# Substitutions in a minibinder against a flavin reductase-like protein

An asparagine projects from a helix at the centre of this site, flanked by acidic loops and an aromatic patch. It belongs to the target, a flavin reductase like domain-containing protein from Euryarchaeota. All structures and binding outcomes here come from computation, not measurement.

Target sequence: MRFYQLHPQVVVLIGTATEEKENFMPAAWASPLSFKPPLFGVAISPKRYTYNAILASEEFTVNYCTLEMADIVARTGEVSGRVVNKKEKFNIKTRRGEVVKAPVVEGCYAHLECKLKDYFEVGDHFLFVGEVLKFSHDLKDLKPLIYLWEDTYTTISDVRILKPREK

Starting binder, 71 residues: DRERLRRFREFAKKARKKYRRLLRELRKRAKREGMSRKEYRRLVDLIWASYDKSLAKAFGSLGEPDRFLVQ

In silico complex, binder last:
């Protein structure tokens, strides 16, 4: 096992729209980076269709996946958006973003609509930094999709709620 | 090499500007000529393929390591 094979990490689908098509790429190397300005980062290989699509459109969505989406996540990761229209092939239900042209995936527990701010080489990937223009969520009955290794996914179990500090 | 990365990023910016310009011109032509949806789609796909291939070639032509062969 290599160090980057040991997760666990939440899984998102990165949504893009170009004149050519809508596309979705599963990603686990993604995180909030800043409060002000509100920034989100995702590491993307230059070999991915999504790399070129974000550069072309300068927009992307971040779609936080649920456990029941494990099959869609796995299938979208097995094929290239360069040769497959993933929305059509996997019947991915989407809606239009409120502030970006990139699609928002229905059934997720949270969404970010981002405009590309910059991107940086970080070894064999580029860190794409997006400014978060819109955030939406529905956290009722939350079962976040968590990637472990190989084709193994899980979600949260026991929840500890600690007593808030009174100040 | 940092100089190679800088050249790639500059090339990518130019390629993106050309891609966007060609799409704008196609949209204007499509409206002016009442282009069919099928023909519009075909020309969009050609413009995208040119953009996508140019970036793949430029990235590889910069002598990038074997990481292009990841899986």
């Amino acid at each position: 096992m290599r160090f980057y094979q040991l997760h666990p990490q939440v899984v998102v689908l990165i949504g893009t729209a170009t004149e050519e098509k809508e596309n979705f790429m599963p990603a686990a190397w993604a995180s909030p980076l800043s409060f002000k300005p509100p920034l989100f980062g995702v590491a993307i290989s230059p070999k991915r269709y999504t790399y070129n699509a974000i550069l072309a459109s300068e927009e992307f969505t971040v779609n936080y996946c649920t456990l029941e989406m494990a099959d869609i996540v796995a299938r979208t990761g097995e094929v290239s958006g360069r040769v497959v229209n993933k929305k059509e092939k996997f019947n991915i239900k989407t809606r239009r973003g409120e502030v970006v042209k990139a699609p928002v995936v229905e059934g997720c527990y949270a969404h970010l609509e981002c405009k590309l701010k910059d991107y940086f080489e970080v070894g064999d990937h580029f860190l794409f930094v997006g400014e978060v223009l819109k955030f939406s969520h529905d956290l009722k009955d939350l079962k976040p999709l968590i990637y472990l290794w190989e084709d193994t996914y899980t979600t949260i179990s026991d929840v500890r709620i600690l007593k808030p500090r009174e100040k | 090499d940092r100089e190679r990365l800088r050249r790639f990023r500059e090339f990518a910016k130019k390629a993106r500007k050309k891609y966007r310009r060609l799409l704008r011109e196609l949209r204007k032509r499509a409206k002016r000529e009442g282009m069919s949806r099928k023909e519009y789609r075909r020309l969009v796909d050609l413009i995208w393929a040119s953009y996508d291939k140019s970036l793949a070639k430029a990235f590889g032509s910069l002598g990038e390591p074997d990481r292009f062969l990841v899986q």

That asparagine, target N52, initially meets W48, Y51, D52 and L55 of binder helix 2. Each design is made from the incumbent, the best binder so far.

## Design 1: R41M

Binder R41, on helix 2, hydrogen-bonds to the backbone of target E19 and E20. What follows from changing it to methionine is impaired predicted binding. The variant cannot be placed reliably, so lost hydrogen bonding is only a possible cause. The incumbent stays.

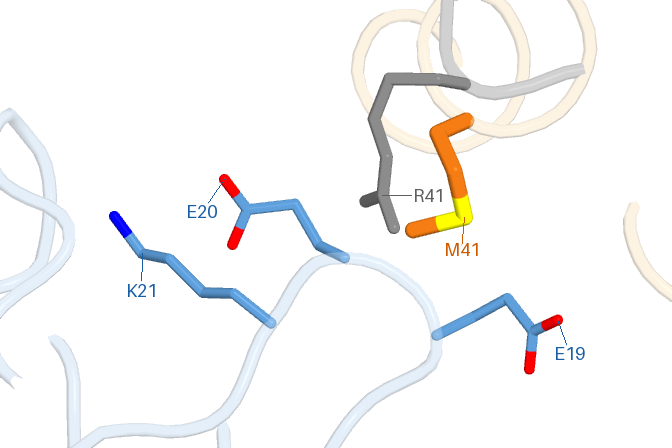
R41M overlaid on the incumbent's pose near target E19, E20 and K21, with the old side chain gray, the new one orange and target residues blue. Each close-up shows one of several predicted models, with close polar atoms joined by dashes; the text counts only contacts that most of the models share.

## Design 2: L69V

Binder L69 sits in a loop with no steady target contact. With valine, predicted affinity is similar to the incumbent's. That fits a position outside the interface, although the variant's placement is uncertain. L69 is retained.

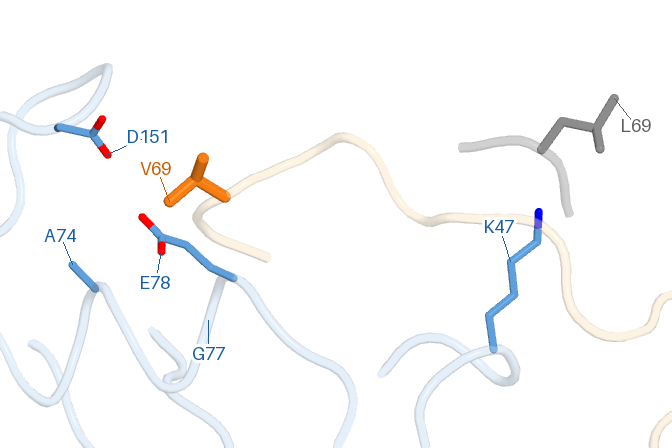
L69V overlaid on the incumbent's pose, with target K47, E78 and D151.

## Design 3: R9I

Binder R9, on helix 1, forms a salt bridge with target D118 and hydrogen-bonds to the backbone of target Y119. For the isoleucine variant, modelled binding strength shrinks. No dependable pose emerges, but a hydrocarbon side chain can make neither interaction, which may explain the loss. The substitution is dropped.

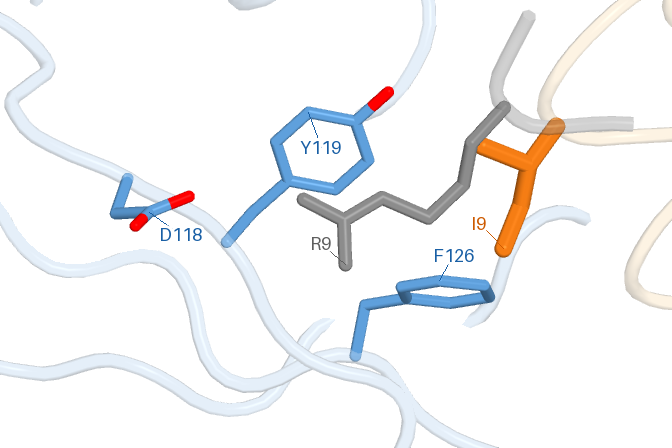
R9I with target D118, Y119 and F126.

## Design 4: R41Y

Tyrosine replaces the binder arginine that bonds to the backbone of target E19 and E20. Relative to the incumbent, predicted binding deteriorates. The new contacts are unresolved; a rigid ring may fit poorly against this loop. R41 stays.

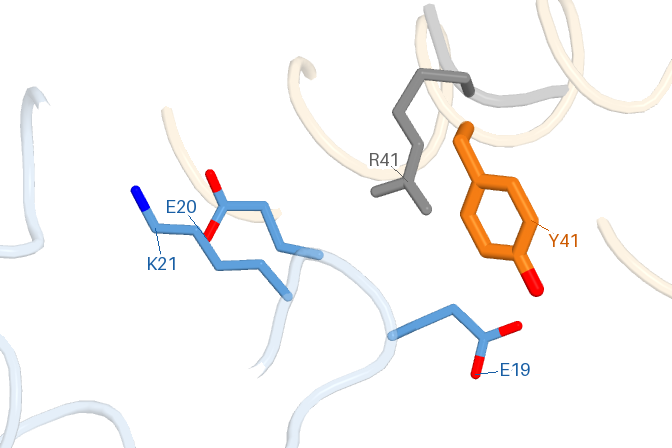
R41Y overlaid on the incumbent's pose beside target E19, E20 and K21.

## Design 5: R9Q, R41Y, Y51G, D52L

Both arginines change, along with binder Y51, which contacts target N52 and A56, and binder D52, which bonds to target N52 and R82. The predicted consequence is impaired binding, with no trustworthy pose. R41Y is already unfavorable alone, and the other effects cannot be separated. None is kept.

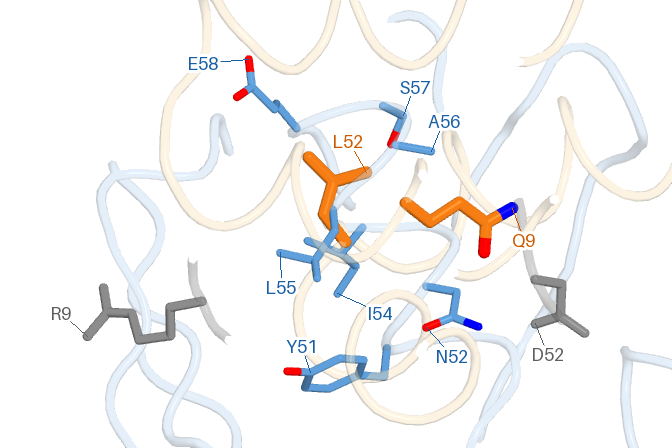
R9Q and D52L overlaid on the incumbent's pose, with target Y51, N52, A56 and E58.

## Design 6: F8Y, R9K, R41Q, F68G

Binder F8 rests against target Y51, while binder loop residue F68 has no lasting contact. Both change alongside the same two arginines. Computed affinity is lower than the incumbent's. The complex is too uncertain to show which substitution is responsible, and all are discarded.

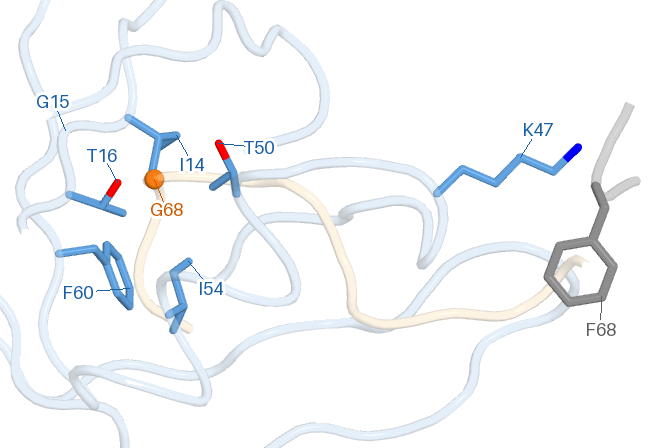
F68G overlaid on the incumbent's pose, with target K47, T50, I54 and F60.

## Design 7: R9H, R16A, Y51M

Binder R9 pairs with target D118, binder R16 pairs with target E58, and binder Y51 lies on target N52 and A56. For this variant, predicted binding strength persists.

In a shifted pose, binder H9 hydrogen-bonds to target Y119 and lies against it and F126. Binder A16 meets target L55, while M51 only grazes its predecessor's partners. Binder F8, K13 and R20 also gain contacts, which may offset the lost salt bridges. The incumbent stands.

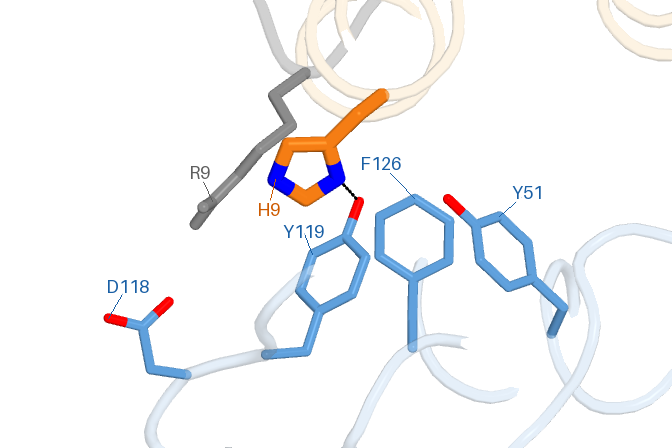
R9H with target Y51, D118, Y119 and F126.

## Design 8: F8V

Valine replaces the helix 1 ring that leans on target Y51. Relative to the incumbent, modelled binding deteriorates. The geometry is unsettled, but valine's shorter reach and poorer helix propensity are plausible causes. F8 stays.

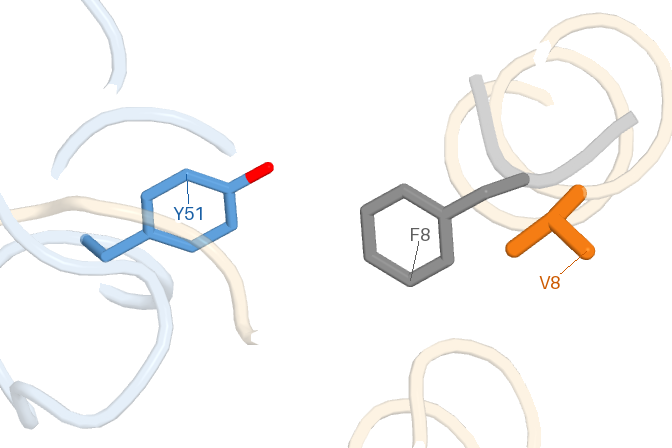
F8V overlaid on the incumbent's pose beside target Y51.

## Design 9: D52E

Binder D52 hydrogen-bonds to target N52 and forms a salt bridge with target R82. Glutamate lengthens it by one methylene, and what follows is a large enhancement of predicted binding.

E52 keeps both polar interactions. Binder F8 gains target Y119, binder W48 trades target A53 for A56, and binder Y51 releases target N52. The extra reach probably preserves the charge pair while letting the helices settle more comfortably. This design becomes the incumbent.

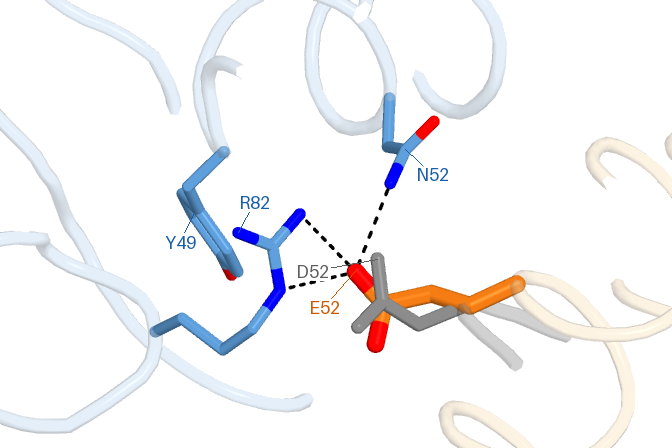
D52E with target Y49, N52 and R82.

## Design 10: R41Q

Glutamine replaces binder R41, originally bonded to the backbone of target E19 and E20. Predicted affinity is similar to the incumbent's. Q41 only brushes target E20, so those bonds appear dispensable here. The earlier losses with methionine and tyrosine may reflect their greater hydrophobicity or the D52 background. R41Q is not carried forward.

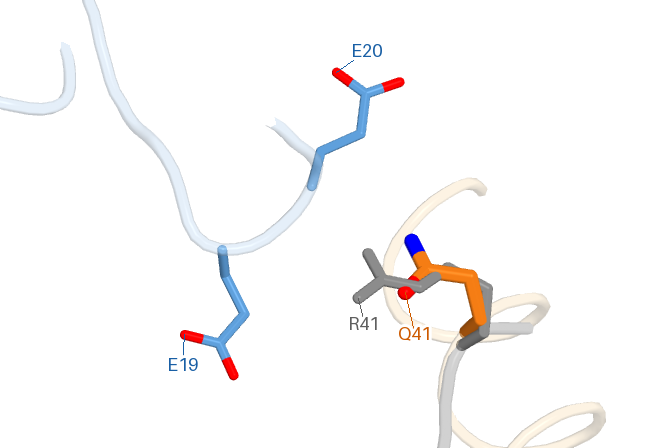
R41Q with target E19 and E20.

## Design 11: R27Q

Binder R27, on helix 1, forms a salt bridge with target E19. For the glutamine variant, computed binding strength holds. Q27 scarcely reaches that glutamate, suggesting that the bridge adds little, as is common for solvent-exposed pairs. The incumbent is unchanged.

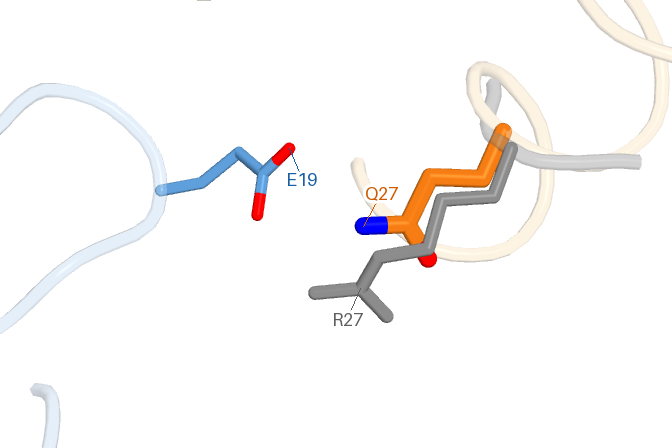
R27Q with target E19.

## Design 12: R9K, A12S, R16E, Y19F

On helix 1, R9 engages target D118 and Y119, A12 skims target Y119, R16 holds target A56 and E58, and Y19 rests on target A56. With these substitutions, predicted binding deteriorates sharply.

No reliable pose results. R16E is a reasonable suspect, though it is not isolated: alanine was tolerated there in design 7, whereas glutamate could repel target E58. The set is dropped.

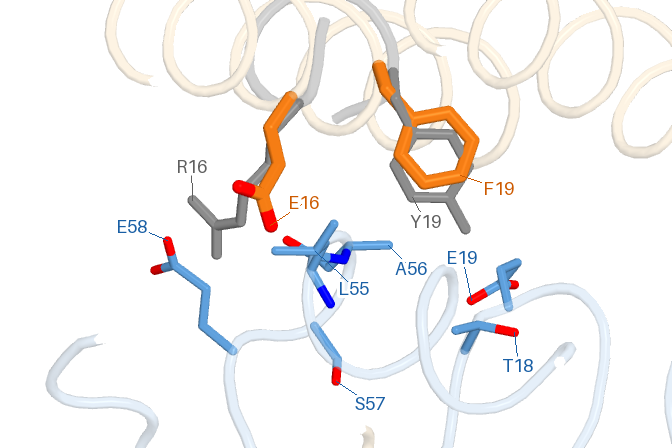
R16E and Y19F overlaid on the incumbent's pose, with target E19, A56 and E58.

## Design 13: F59L

Binder F59, on helix 2, lies against target F126. Changing it to leucine brings an enhancement of predicted binding.

The pose shifts, and L59 contacts both target P46 and F126. Binder R20 regains its bonds to target A56 and E58, while binder R16 loses its hydrogen bond to the A56 backbone. The smaller, flexible side chain probably fits this hydrophobic patch better. F59L joins the incumbent.

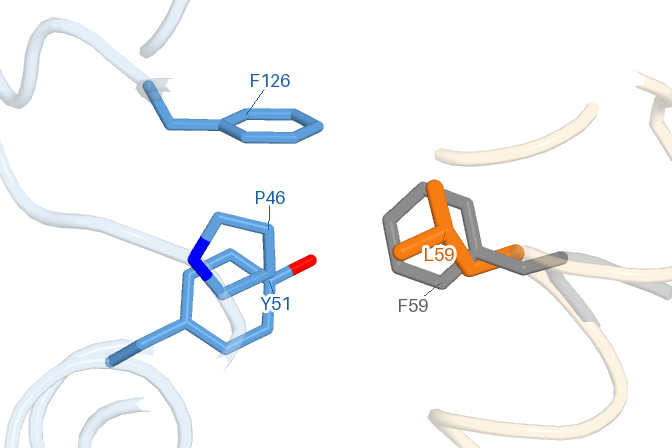
F59L with target P46, Y51 and F126.

## Design 14: R9K, V44K, P65M, L69E

Binder R9 engages target D118 and Y119, and binder V44 sits against target E19 and E20. Binder P65 grazes target E121, and L69 has no steady partner. The variant's predicted affinity is higher than the incumbent's.

K9 preserves arginine's contacts, K44 hydrogen-bonds to the backbone of target E19, and neither M65 nor E69 holds the target. The pose moves, costing binder R20 and Y40 their polar contacts. Lysine plausibly suits the acidic loop better than valine, but no substitution can be credited alone. All four are carried forward.

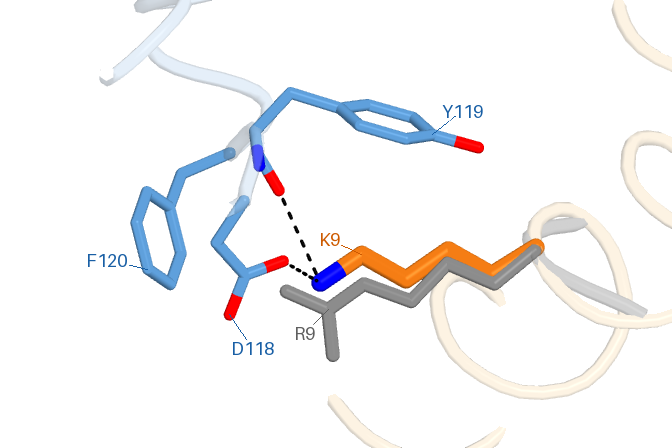
R9K with target D118, Y119 and F120.

## Design 15: L23H, Y51F, L55Q

Binder L23 rests on target E19, binder Y51 hydrogen-bonds to the backbone of target A56, and binder L55 lightly touches target N52 and L55. For this variant, modelled binding strength grows.

With another shift in pose, H23 adds a hydrogen bond to target E20, F51 covers target N52, L55 and A56, and Q55 settles on target L55. Binder Y19 gains target E19 and binder F8 gains target F126, although E52 loses its hydrogen bond to target N52. Broader packing and new polar contacts may both contribute. All three substitutions enter the incumbent.

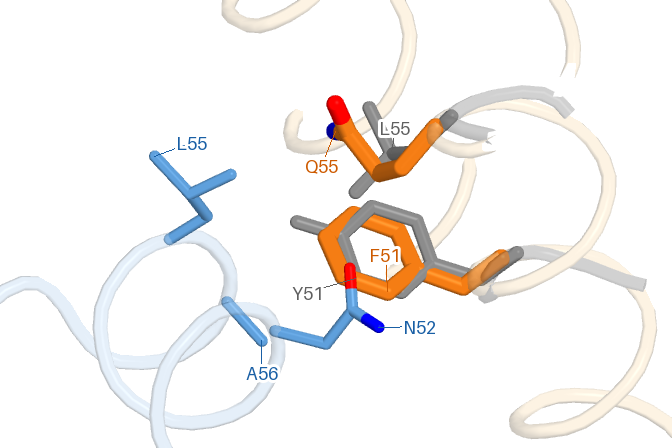
Binder Y51F and L55Q with target N52, L55 and A56.

## Design 16: A12D, K44N, F51V, E52F

Binder A12 skims target Y119, K44 bonds to target E19, F51 covers the target helix, and E52 pairs with target R82. Relative to the incumbent, the variant's predicted binding deteriorates greatly. Its contacts cannot be assigned with confidence. Losing the salt bridge and shrinking F51 are plausible causes that this design cannot separate. The incumbent stays.

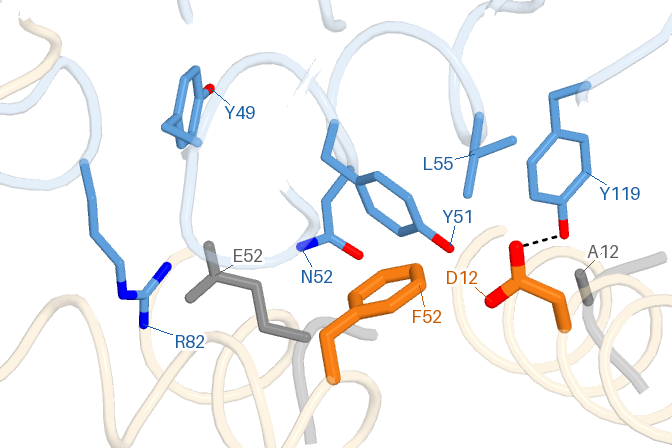
E52F and A12D with target Y49, N52, R82 and Y119.

## The resulting binder and the target's preferences

Design 15 is the overall best, with a confidently modelled interface and far better predicted binding than the start. It carries R9K, L23H, V44K, Y51F, D52E, L55Q, F59L, P65M and L69E.

Final sequence: DRERLRRFKEFAKKARKKYRRLHRELRKRAKREGMSRKEYRRLKDLIWASFEKSQAKALGSLGEMDRFEVQ

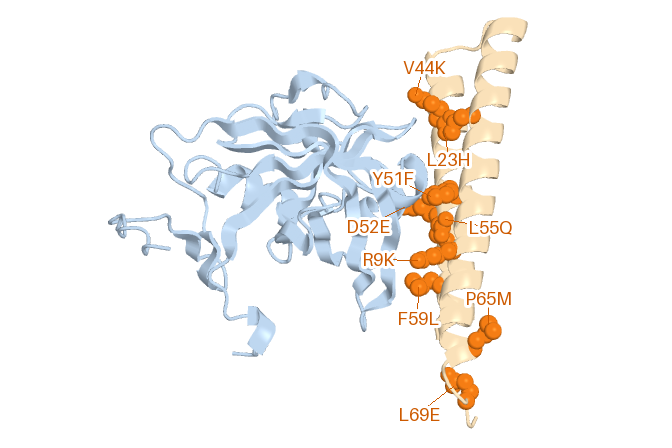
The final complex, with the target pale blue, the binder pale orange and side chains that differ from the start as orange spheres.

The predictions favor glutamate at binder position 52, reaching target R82, and leucine at 59, against target P46 and F126. Single substitutions support both, as well as phenylalanine over valine at 8. Binder W48 and F51 supply aromatic cover around target N52 and A56, although W48 is never varied and F51 arrives in a group.

Around this centre, the models favor positive or hydrogen-bonding side chains facing the target's acids: K9 at target D118, R16 at target E58, and Y19, H23 and K44 along the target's E19–E20 loop. Binder positions 27 and 41 tolerate glutamine once E52 is present.

The predictions disfavor isoleucine at 9 and methionine or tyrosine at 41. With less certainty, because the substitutions come in groups, they also argue against an acid at 12 or 16, a small side chain at 51 and a hydrophobic one at 52.